The target was an AbfB domain-containing protein from the Terrabacteria group, possibly a single domain of it: MHLIYWQTKHYNYQLVLNKDDGTDQFKQDATFYRVQGLADSSKVSYHSYNFPTYYIRHFNYKLRIDPIATTTDKQDATFIEH

The starting binder was an antibody Fv, numbered sequentially along each chain: VH: QVQLQESGPGLVKPSETLSLTCTVSGGSISNPEDLWGWIRQPPGKGLEWIGSISAADITFYNPSLKSRVTISVDTSKNQFSLKMNSMTAADTAVYYCARSGPLKDSSSGRYIRRLFDYWGQGTLVTVSS VL: QSALTQPPSVSGAPGQRVAISCTGSSANIGAGNYVHWYQQLPRTAPKLLIYGNSNRPSGVPDRFSGSQSGTSASLVITGLQPEDEADYFCQSFDYSIRAAVFGTGTKVTVL

Co-folded model of the target and the binder:
Amino acid sequence: MHLIYWQTKHYNYQLVLNKDDGTDQFKQDATFYRVQGLADSSKVSYHSYNFPTYYIRHFNYKLRIDPIATTTDKQDATFIEH
Amino acid sequence: QVQLQESGPGLVKPSETLSLTCTVSGGSISNPEDLWGWIRQPPGKGLEWIGSISAADITFYNPSLKSRVTISVDTSKNQFSLKMNSMTAADTAVYYCARSGPLKDSSSGRYIRRLFDYWGQGTLVTVSS
Amino acid sequence: QSALTQPPSVSGAPGQRVAISCTGSSANIGAGNYVHWYQQLPRTAPKLLIYGNSNRPSGVPDRFSGSQSGTSASLVITGLQPEDEADYFCQSFDYSIRAAVFGTGTKVTVL
């Protein structure tokens, strides 16, 4: 049985839901590393597999992906994992 | 054009700490898209990535070396540094600093990362009693 | 750790073609990670020669070309010149150890 899944990937500083096309590029765009929180080592952060300086962060009550430059960026990219 | 220059002692005693600095000129270290790396080469041998750092002080380390390596950055001086503890004769190598900046793939138009597009000249570090 | 295997040496006469293989695994090249190539002239630092499997940076002659297939990559030098005598290293990213990994290096000798 072949199943097609929609997965979260990065595109143009956004996290988007796109249909998995089975390519290596899509797999890499949809892969994130879970690491120690940038602003608090007891928490977590997530960076892109293929864009390693880009972190998932909140911005205006939404999620996006950005490179990290400031202390505020680090705080916005640090999450509590439940 | 970006240029990198390593500086530090060429001789380190066994068990002591290596400390190297890379000075960047002809460009800024502050671009958050860039990583700044350390790579070493034992005489007559291949290349080993040690680790990298962003201007925001975010570090990535080779897991084989992580326990004894610290990389730091000073954006006001346009510099980044390597400290490596517990040096042994096996750590004798030429140490290079390098920039890992994004480069465009002509076929897809996407930017490629995790490459090293500019290198310093390298500095030989000998570990000897 | 070096995870990429290259032949220790290859040789050719001026004007000839030489090829350098770079063999990895499913954790690096086989995962679709790009392969980059560096030229290291005697007593000098490595210089980026090919990136993203097949792209040439500005200033690199078109007699250098790269390709990737499966878990392997290849650097080809056509029209071999005396100044091409150098060490050549491939490089990729290994997702299992989360590290840049370099090839074992190939010495090109011009006869």

The site consisted largely of target loops, including the stretch from Tyr49 to Tyr54 and another from Pro67 to Ala69. Strands contributed Tyr33, His47 and Tyr55, while helices supplied polar residues such as Gln25, Gln28, Asp29 and Lys74.

All structures and binding outcomes here were predicted by modeling, and none was measured. Each candidate was built from and compared with the incumbent, the best design up to that point.

## Candidate 1

Serine took the place of heavy-chain Asp34, which grazed target Thr53, and lysine that of heavy-chain Arg110, which lay against target Gln25 and formed a salt bridge with Asp29. Predicted binding was far weaker. No reliable pose emerged, and the effects of the two replacements could not be separated.

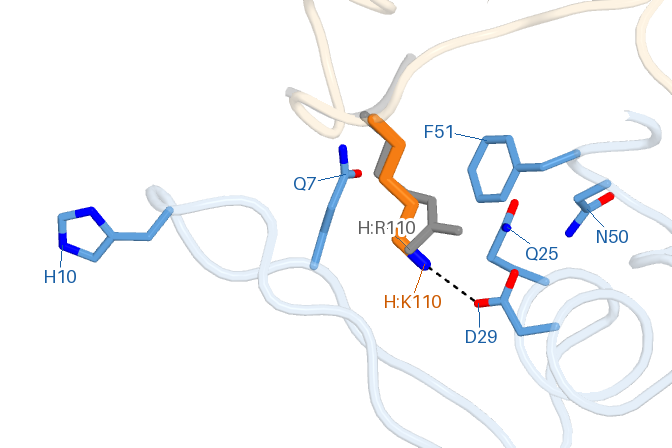
Lysine in place of heavy-chain Arg110 near target Gln25 and Asp29, with the old side chain gray, the new one orange and target residues blue. Here and below, any dashes link polar atoms that lie close in one sampled model; the description keeps to bonds found in a majority of the models.

## Candidate 2

Heavy-chain Arg114, which hydrogen-bonded to the backbone of target Tyr49 and rested on Pro52, became lysine. The replacement was computed to be unfavorable. Both contacts survived, so they did not explain the loss, although arginine's broad, flat guanidinium group may have fitted better.

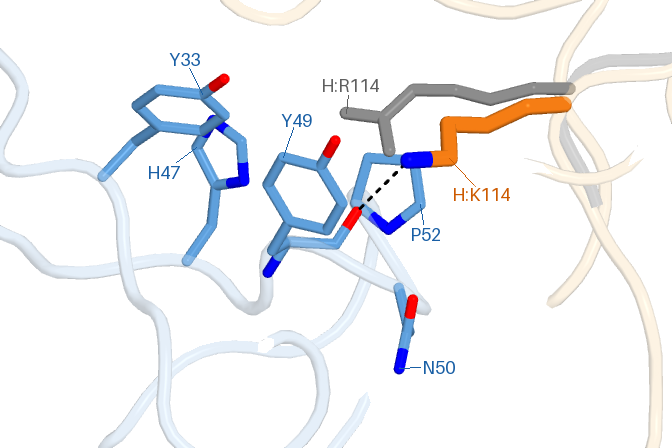
Lysine in place of heavy-chain Arg114, with target Tyr49 and Pro52.

## Candidate 3

This candidate had proline in place of light-chain Asn33, a hydrogen-bond partner of target Gln28 and Tyr49. It was predicted to be deleterious. Proline, which cannot donate hydrogen bonds, only brushed those residues, and light-chain Ala31 also lost its backbone bond to Gln28. Disrupting this small polar network was the likely cost.

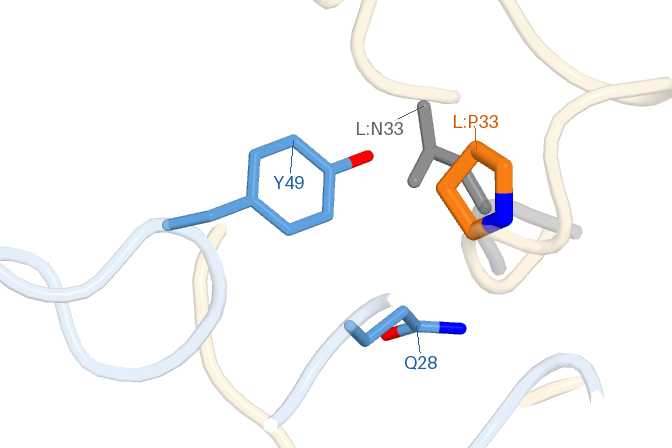
Proline in place of light-chain Asn33, with target Gln28 and Tyr49.

## Candidate 4

Light-chain Phe93, whose ring lay against target Tyr49, became tyrosine. Predicted binding was stronger, and this candidate became the incumbent. The ring kept its packing while the added hydroxyl apparently supplied a hydrogen bond to target Tyr33. That gain seemed to outweigh the loss of a backbone bond from light-chain Tyr95 to the same residue.

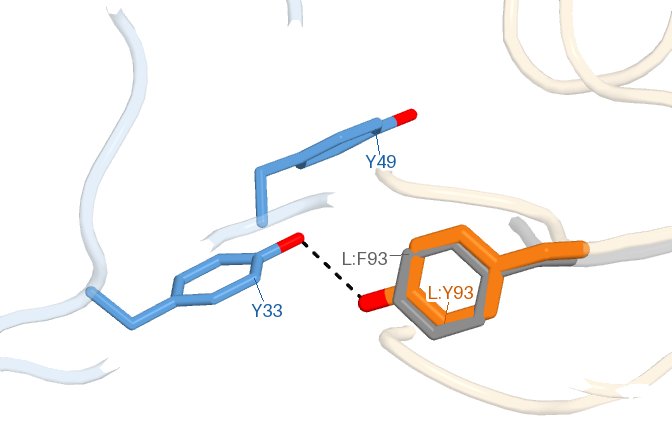
Tyrosine in place of light-chain Phe93, with target Tyr33 and Tyr49.

## Candidate 5

Serine in place of heavy-chain Leu35, which packed against target Thr53, was paired with alanine in place of light-chain Tyr93, the partner of target Tyr33 and Tyr49. The pair was predicted to be strongly deleterious. The complex could not be modeled with confidence, perhaps because two sizable contact surfaces had been removed at once.

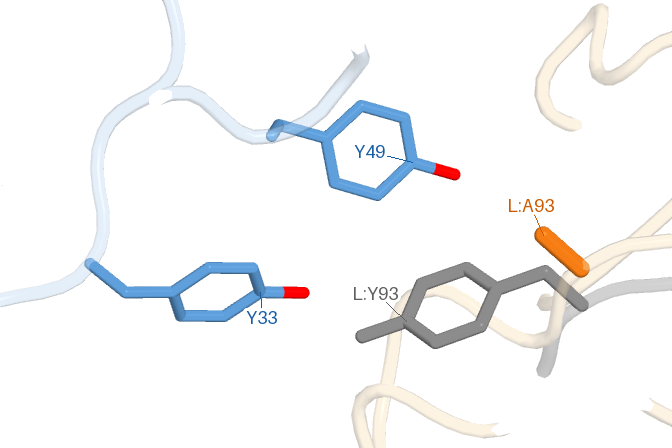
Alanine in place of light-chain Tyr93, with target Tyr33 and Tyr49.

## Candidate 6

Proline replaced heavy-chain Ala56, which sat against target Ile68 and Ala69 and bonded through its backbone to Lys74. Arginine replaced light-chain Ala31, whose backbone bonded to target Gln28. Together they were computed to be unfavorable. The proline retained only Ala69, the arginine traded Gln28 for a hydrogen bond to target Thr31, and light-chain Tyr93 lost its bond to target Tyr33. Either replacement could have been responsible.

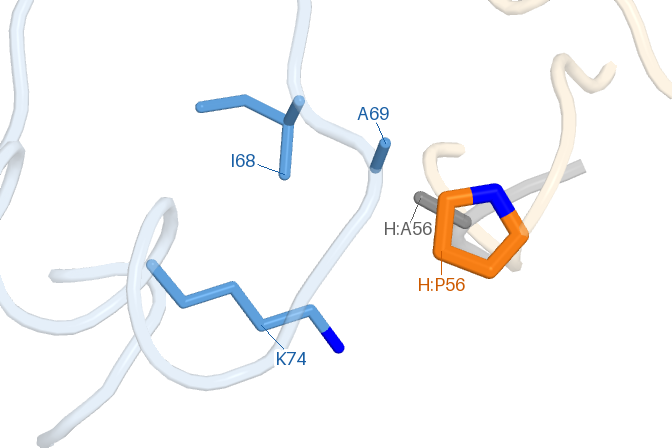
Proline in place of heavy-chain Ala56, with target Ile68, Ala69 and Lys74.

## Candidate 7

Light-chain Asn33, with its hydrogen bonds to target Gln28 and Tyr49, was changed to lysine. Predicted binding became much weaker. There was no dependable pose to inspect, but a long, charged side chain was plausibly a poor substitute for a short amide that can both donate and accept hydrogen bonds.

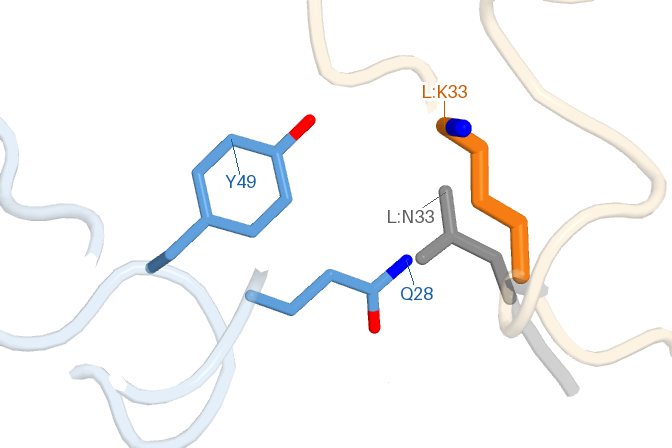
Lysine in place of light-chain Asn33, with target Gln28 and Tyr49.

## Candidate 8

Alanine in place of light-chain Tyr93 was tested alone, at the position that bonded to target Tyr33 and packed against Tyr49. The replacement was computed to be highly unfavorable. Alanine hardly reached Tyr49, and new packing of heavy-chain Arg114 against target Tyr49 and Asn50 did not compensate. Since phenylalanine had also served here, the aromatic ring appeared to be the main requirement.

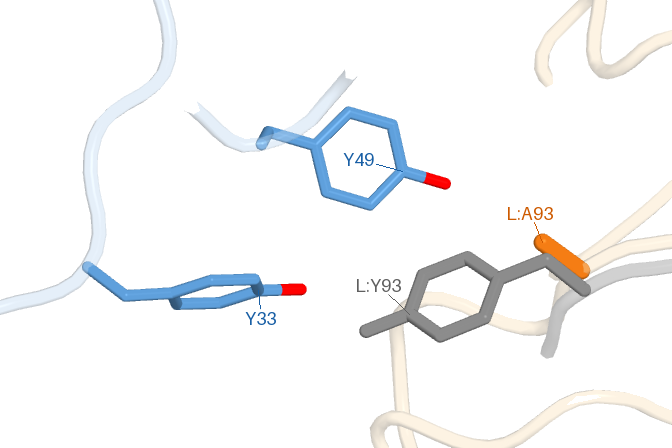
Alanine alone in place of light-chain Tyr93, with target Tyr33 and Tyr49.

## Candidate 9

Tyrosine took the place of light-chain Arg98, which leaned on target Tyr33. The change was predicted to be neutral, and the incumbent stayed. Tyrosine kept that contact and added packing and a hydrogen bond with target His47. Extra contacts thus did not guarantee a gain, possibly because burying polar groups means stripping away their water.

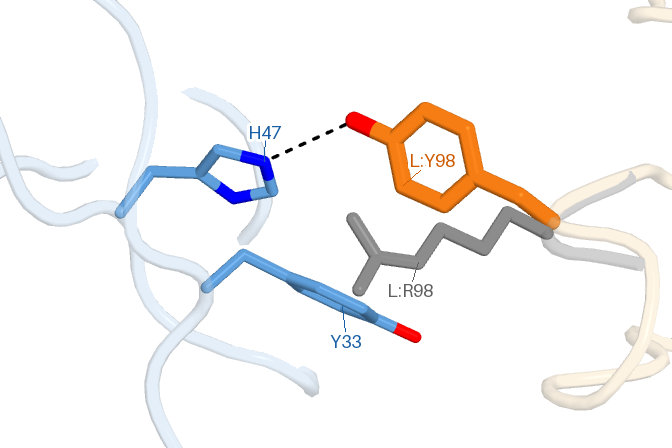
Tyrosine in place of light-chain Arg98, with target Tyr33 and His47.

## Candidate 10

Light-chain Tyr34, in slight contact with target Gln25, became threonine. Predicted binding was essentially unchanged, so the replacement was not kept. Threonine made no lasting contact with the target, suggesting that the ring had contributed little.

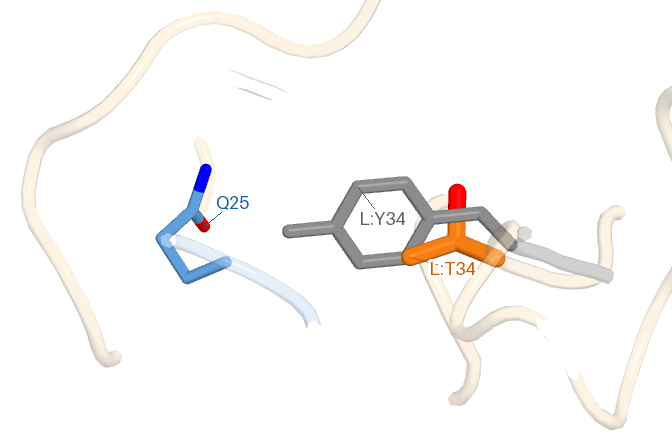
Threonine in place of light-chain Tyr34, with target Gln25.

## Candidate 11

Histidine was placed at light-chain position 33, where asparagine bridged target Gln28 and Tyr49. This was predicted to be deleterious. Histidine bonded to and packed against Tyr49 but missed Gln28. Taken with the proline and lysine results, this suggested that the position needed a compact polar group engaging both partners.

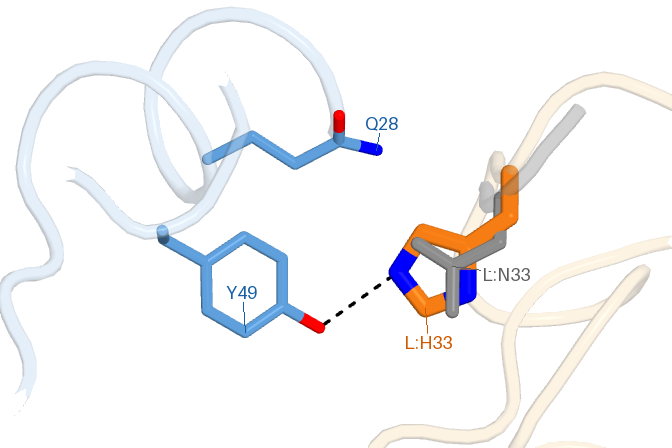
Histidine in place of light-chain Asn33, with target Gln28 and Tyr49.

## Candidate 12

Proline replaced heavy-chain Leu35, the CDR-H1 residue lying against target Thr53. The outcome was computed to be very unfavorable. No trustworthy pose was found. Proline may have distorted the loop as well as removing leucine's packing, and as with serine earlier, the shorter side chain could have left a gap.

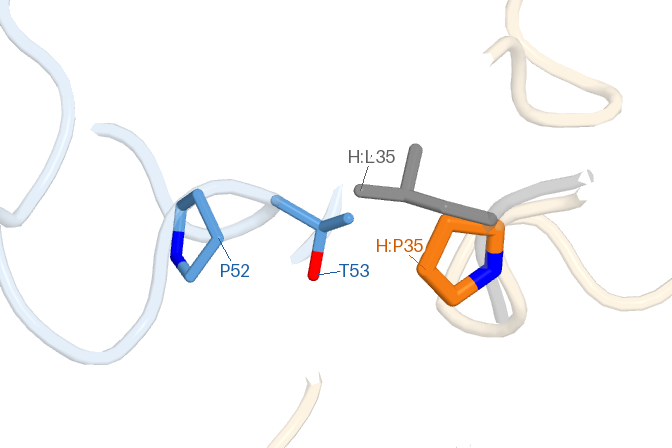
Proline in place of heavy-chain Leu35, overlaid on the earlier design's pose, with target Pro52 and Thr53.

## Candidate 13

This candidate carried tyrosine in place of heavy-chain Arg113, which packed against target Phe51 and Pro52. The replacement was predicted to be beneficial and was carried forward. Tyrosine kept both contacts and extended to target Tyr54. Heavy-chain Glu33 gained a backbone bond to target Thr53 and packing against Pro67, while heavy-chain Phe60 lost touch with Pro52. An aromatic ring probably suited this ring-rich patch better than a charge with no salt-bridge partner.

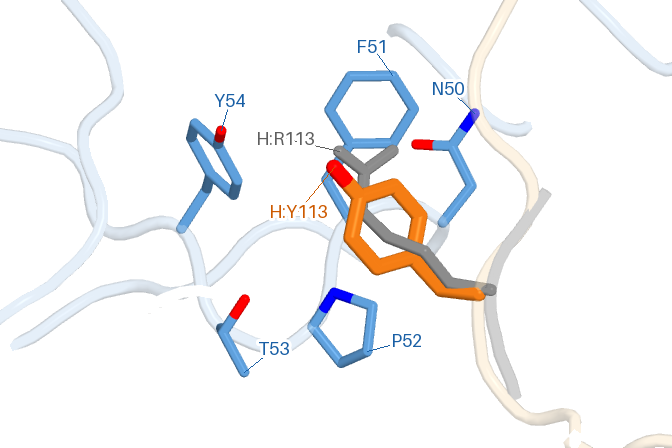
Tyrosine in place of heavy-chain Arg113, with target Phe51, Pro52 and Tyr54.

## Candidate 14

Heavy-chain Phe60, now resting only on target His47, became threonine. The effect was computed to be neutral, leaving the incumbent in place. Threonine had no persistent target contact, while light-chain Tyr93 gained packing against target Tyr33. Either the His47 contact was worth little or that gain offset it.

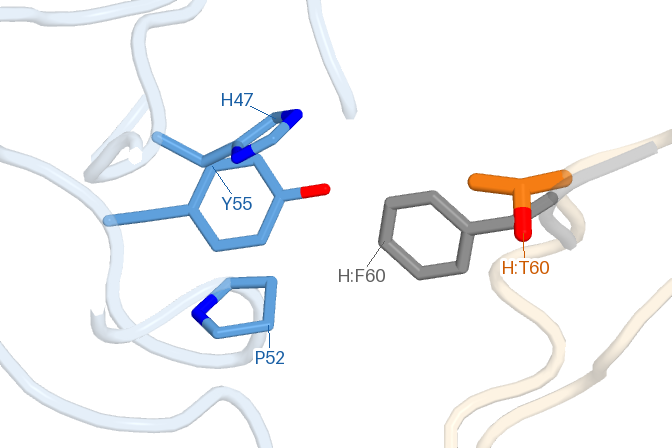
Threonine in place of heavy-chain Phe60, with target His47, Pro52 and Tyr55.

## Candidate 15

Valine replaced heavy-chain Ala55, which had no consistent target contact, and glutamine replaced heavy-chain Tyr111, which skimmed target Tyr13 and Phe51. The combination was computed to be favorable, and both replacements entered the incumbent. Valine still made no stable contact and glutamine skimmed the same residues, so the contacts neither explained the gain nor showed which replacement mattered.

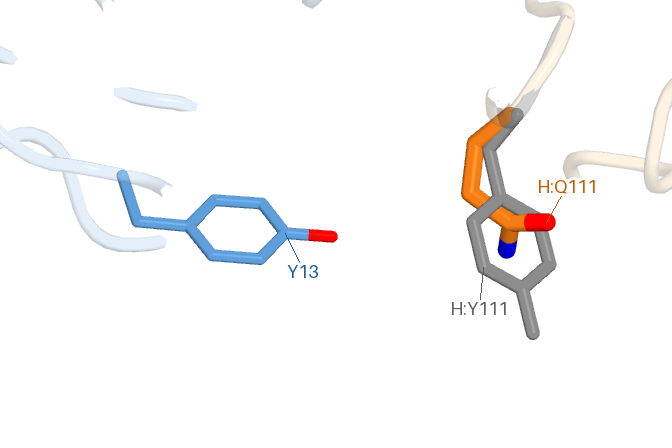
Glutamine in place of heavy-chain Tyr111, with target Tyr13.

## Candidate 16

Lysine in place of heavy-chain Arg110, the partner of target Gln25 and Asp29, was combined with arginine in place of light-chain Tyr93, the partner of target Tyr33 and Tyr49. Predicted binding was far weaker. Lysine preserved the salt bridge but lost the Gln25 packing, and arginine scarcely met either tyrosine. Given candidate 8, losing the ring was a likely contributor, though lysine's share remained unknown.

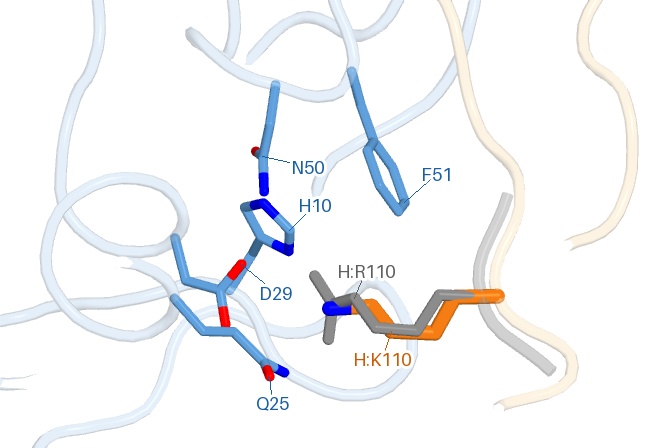
Lysine in place of heavy-chain Arg110, with target Gln25 and Asp29.

## Candidate 17

Threonine took the place of heavy-chain Pro32, which nestled against target Pro67 and Ala69. The change was predicted to be deleterious. Threonine kept both contacts, but heavy-chain Glu33 lost its hold on target Thr53 and Pro67, and heavy-chain Tyr113 no longer reached target Tyr54. Proline's rigidity may have held the surrounding residues in position.

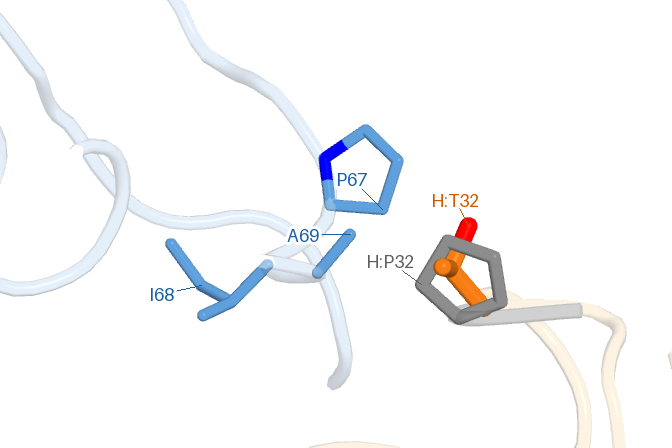
Threonine in place of heavy-chain Pro32, with target Pro67, Ile68 and Ala69.

## Candidate 18

Heavy-chain Ile58, set against target Leu38, Tyr55 and Ile68, became threonine. Predicted binding was weaker. Only the Tyr55 contact remained, and heavy-chain Ala56 lost its packing against target Ala69. The smaller, more polar side chain probably covered this hydrophobic patch poorly.

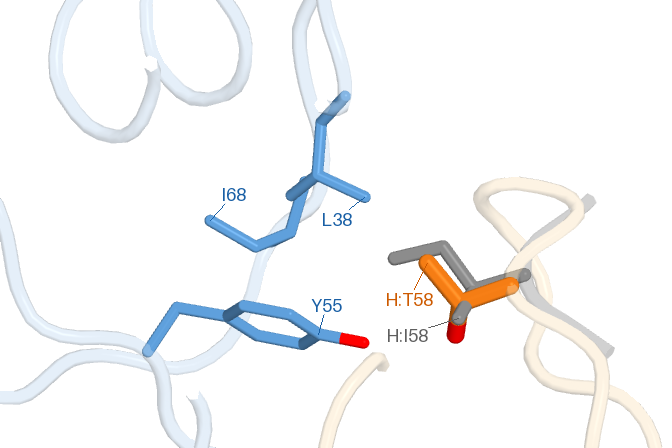
Threonine in place of heavy-chain Ile58, with target Leu38, Tyr55 and Ile68.

## The final design

The best design overall was candidate 15: VH: QVQLQESGPGLVKPSETLSLTCTVSGGSISNPEDLWGWIRQPPGKGLEWIGSISVADITFYNPSLKSRVTISVDTSKNQFSLKMNSMTAADTAVYYCARSGPLKDSSSGRQIYRLFDYWGQGTLVTVSS VL: QSALTQPPSVSGAPGQRVAISCTGSSANIGAGNYVHWYQQLPRTAPKLLIYGNSNRPSGVPDRFSGSQSGTSASLVITGLQPEDEADYFCQSYDYSIRAAVFGTGTKVTVL

It carried light-chain Tyr93 and heavy-chain Val55, Gln111 and Tyr113. Its interface was modeled with confidence, and its predicted binding was far stronger than that of the starting design.

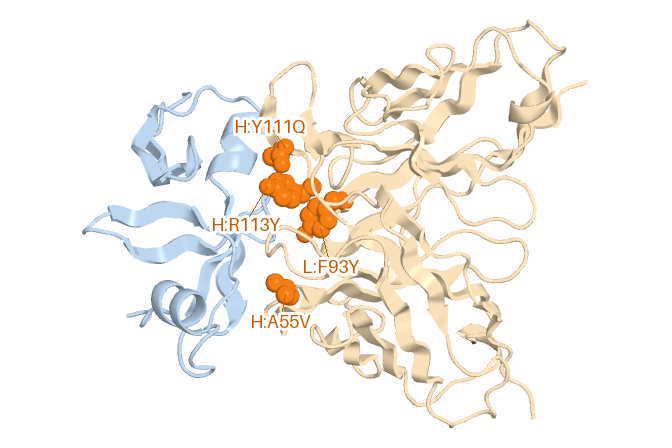
The final complex, with the target pale blue, the binder pale orange and the side chains that differ from the start as orange spheres.

## What the predictions favored

The predictions favored tyrosines against the target's aromatic patches: light-chain Tyr93 at target Tyr33 and Tyr49, and heavy-chain Tyr113 at target Phe51, Pro52 and Tyr54. They also favored the short amide of light-chain Asn33 bridging target Gln28 and Tyr49, and arginine over lysine at heavy-chain position 114. Nonpolar packing came from heavy-chain Ile58 on target Leu38, Tyr55 and Ile68, Leu35 on target Thr53, and the rigid Pro32 on target Pro67 and Ala69.

Heavy-chain Arg110 paired with target Asp29, and heavy-chain Ala56 lay against target Ile68 and Ala69, but neither was changed alone, so their individual worth was uncertain. The same held for the beneficial pair of heavy-chain Val55 and Gln111. Light-chain positions 34 and 98 and heavy-chain position 60 each tolerated the one replacement tried.

The predictions argued against removing the ring at light-chain 93, replacing light-chain Asn33, putting proline at heavy-chain 35, or putting threonine at heavy-chain 32 or 58.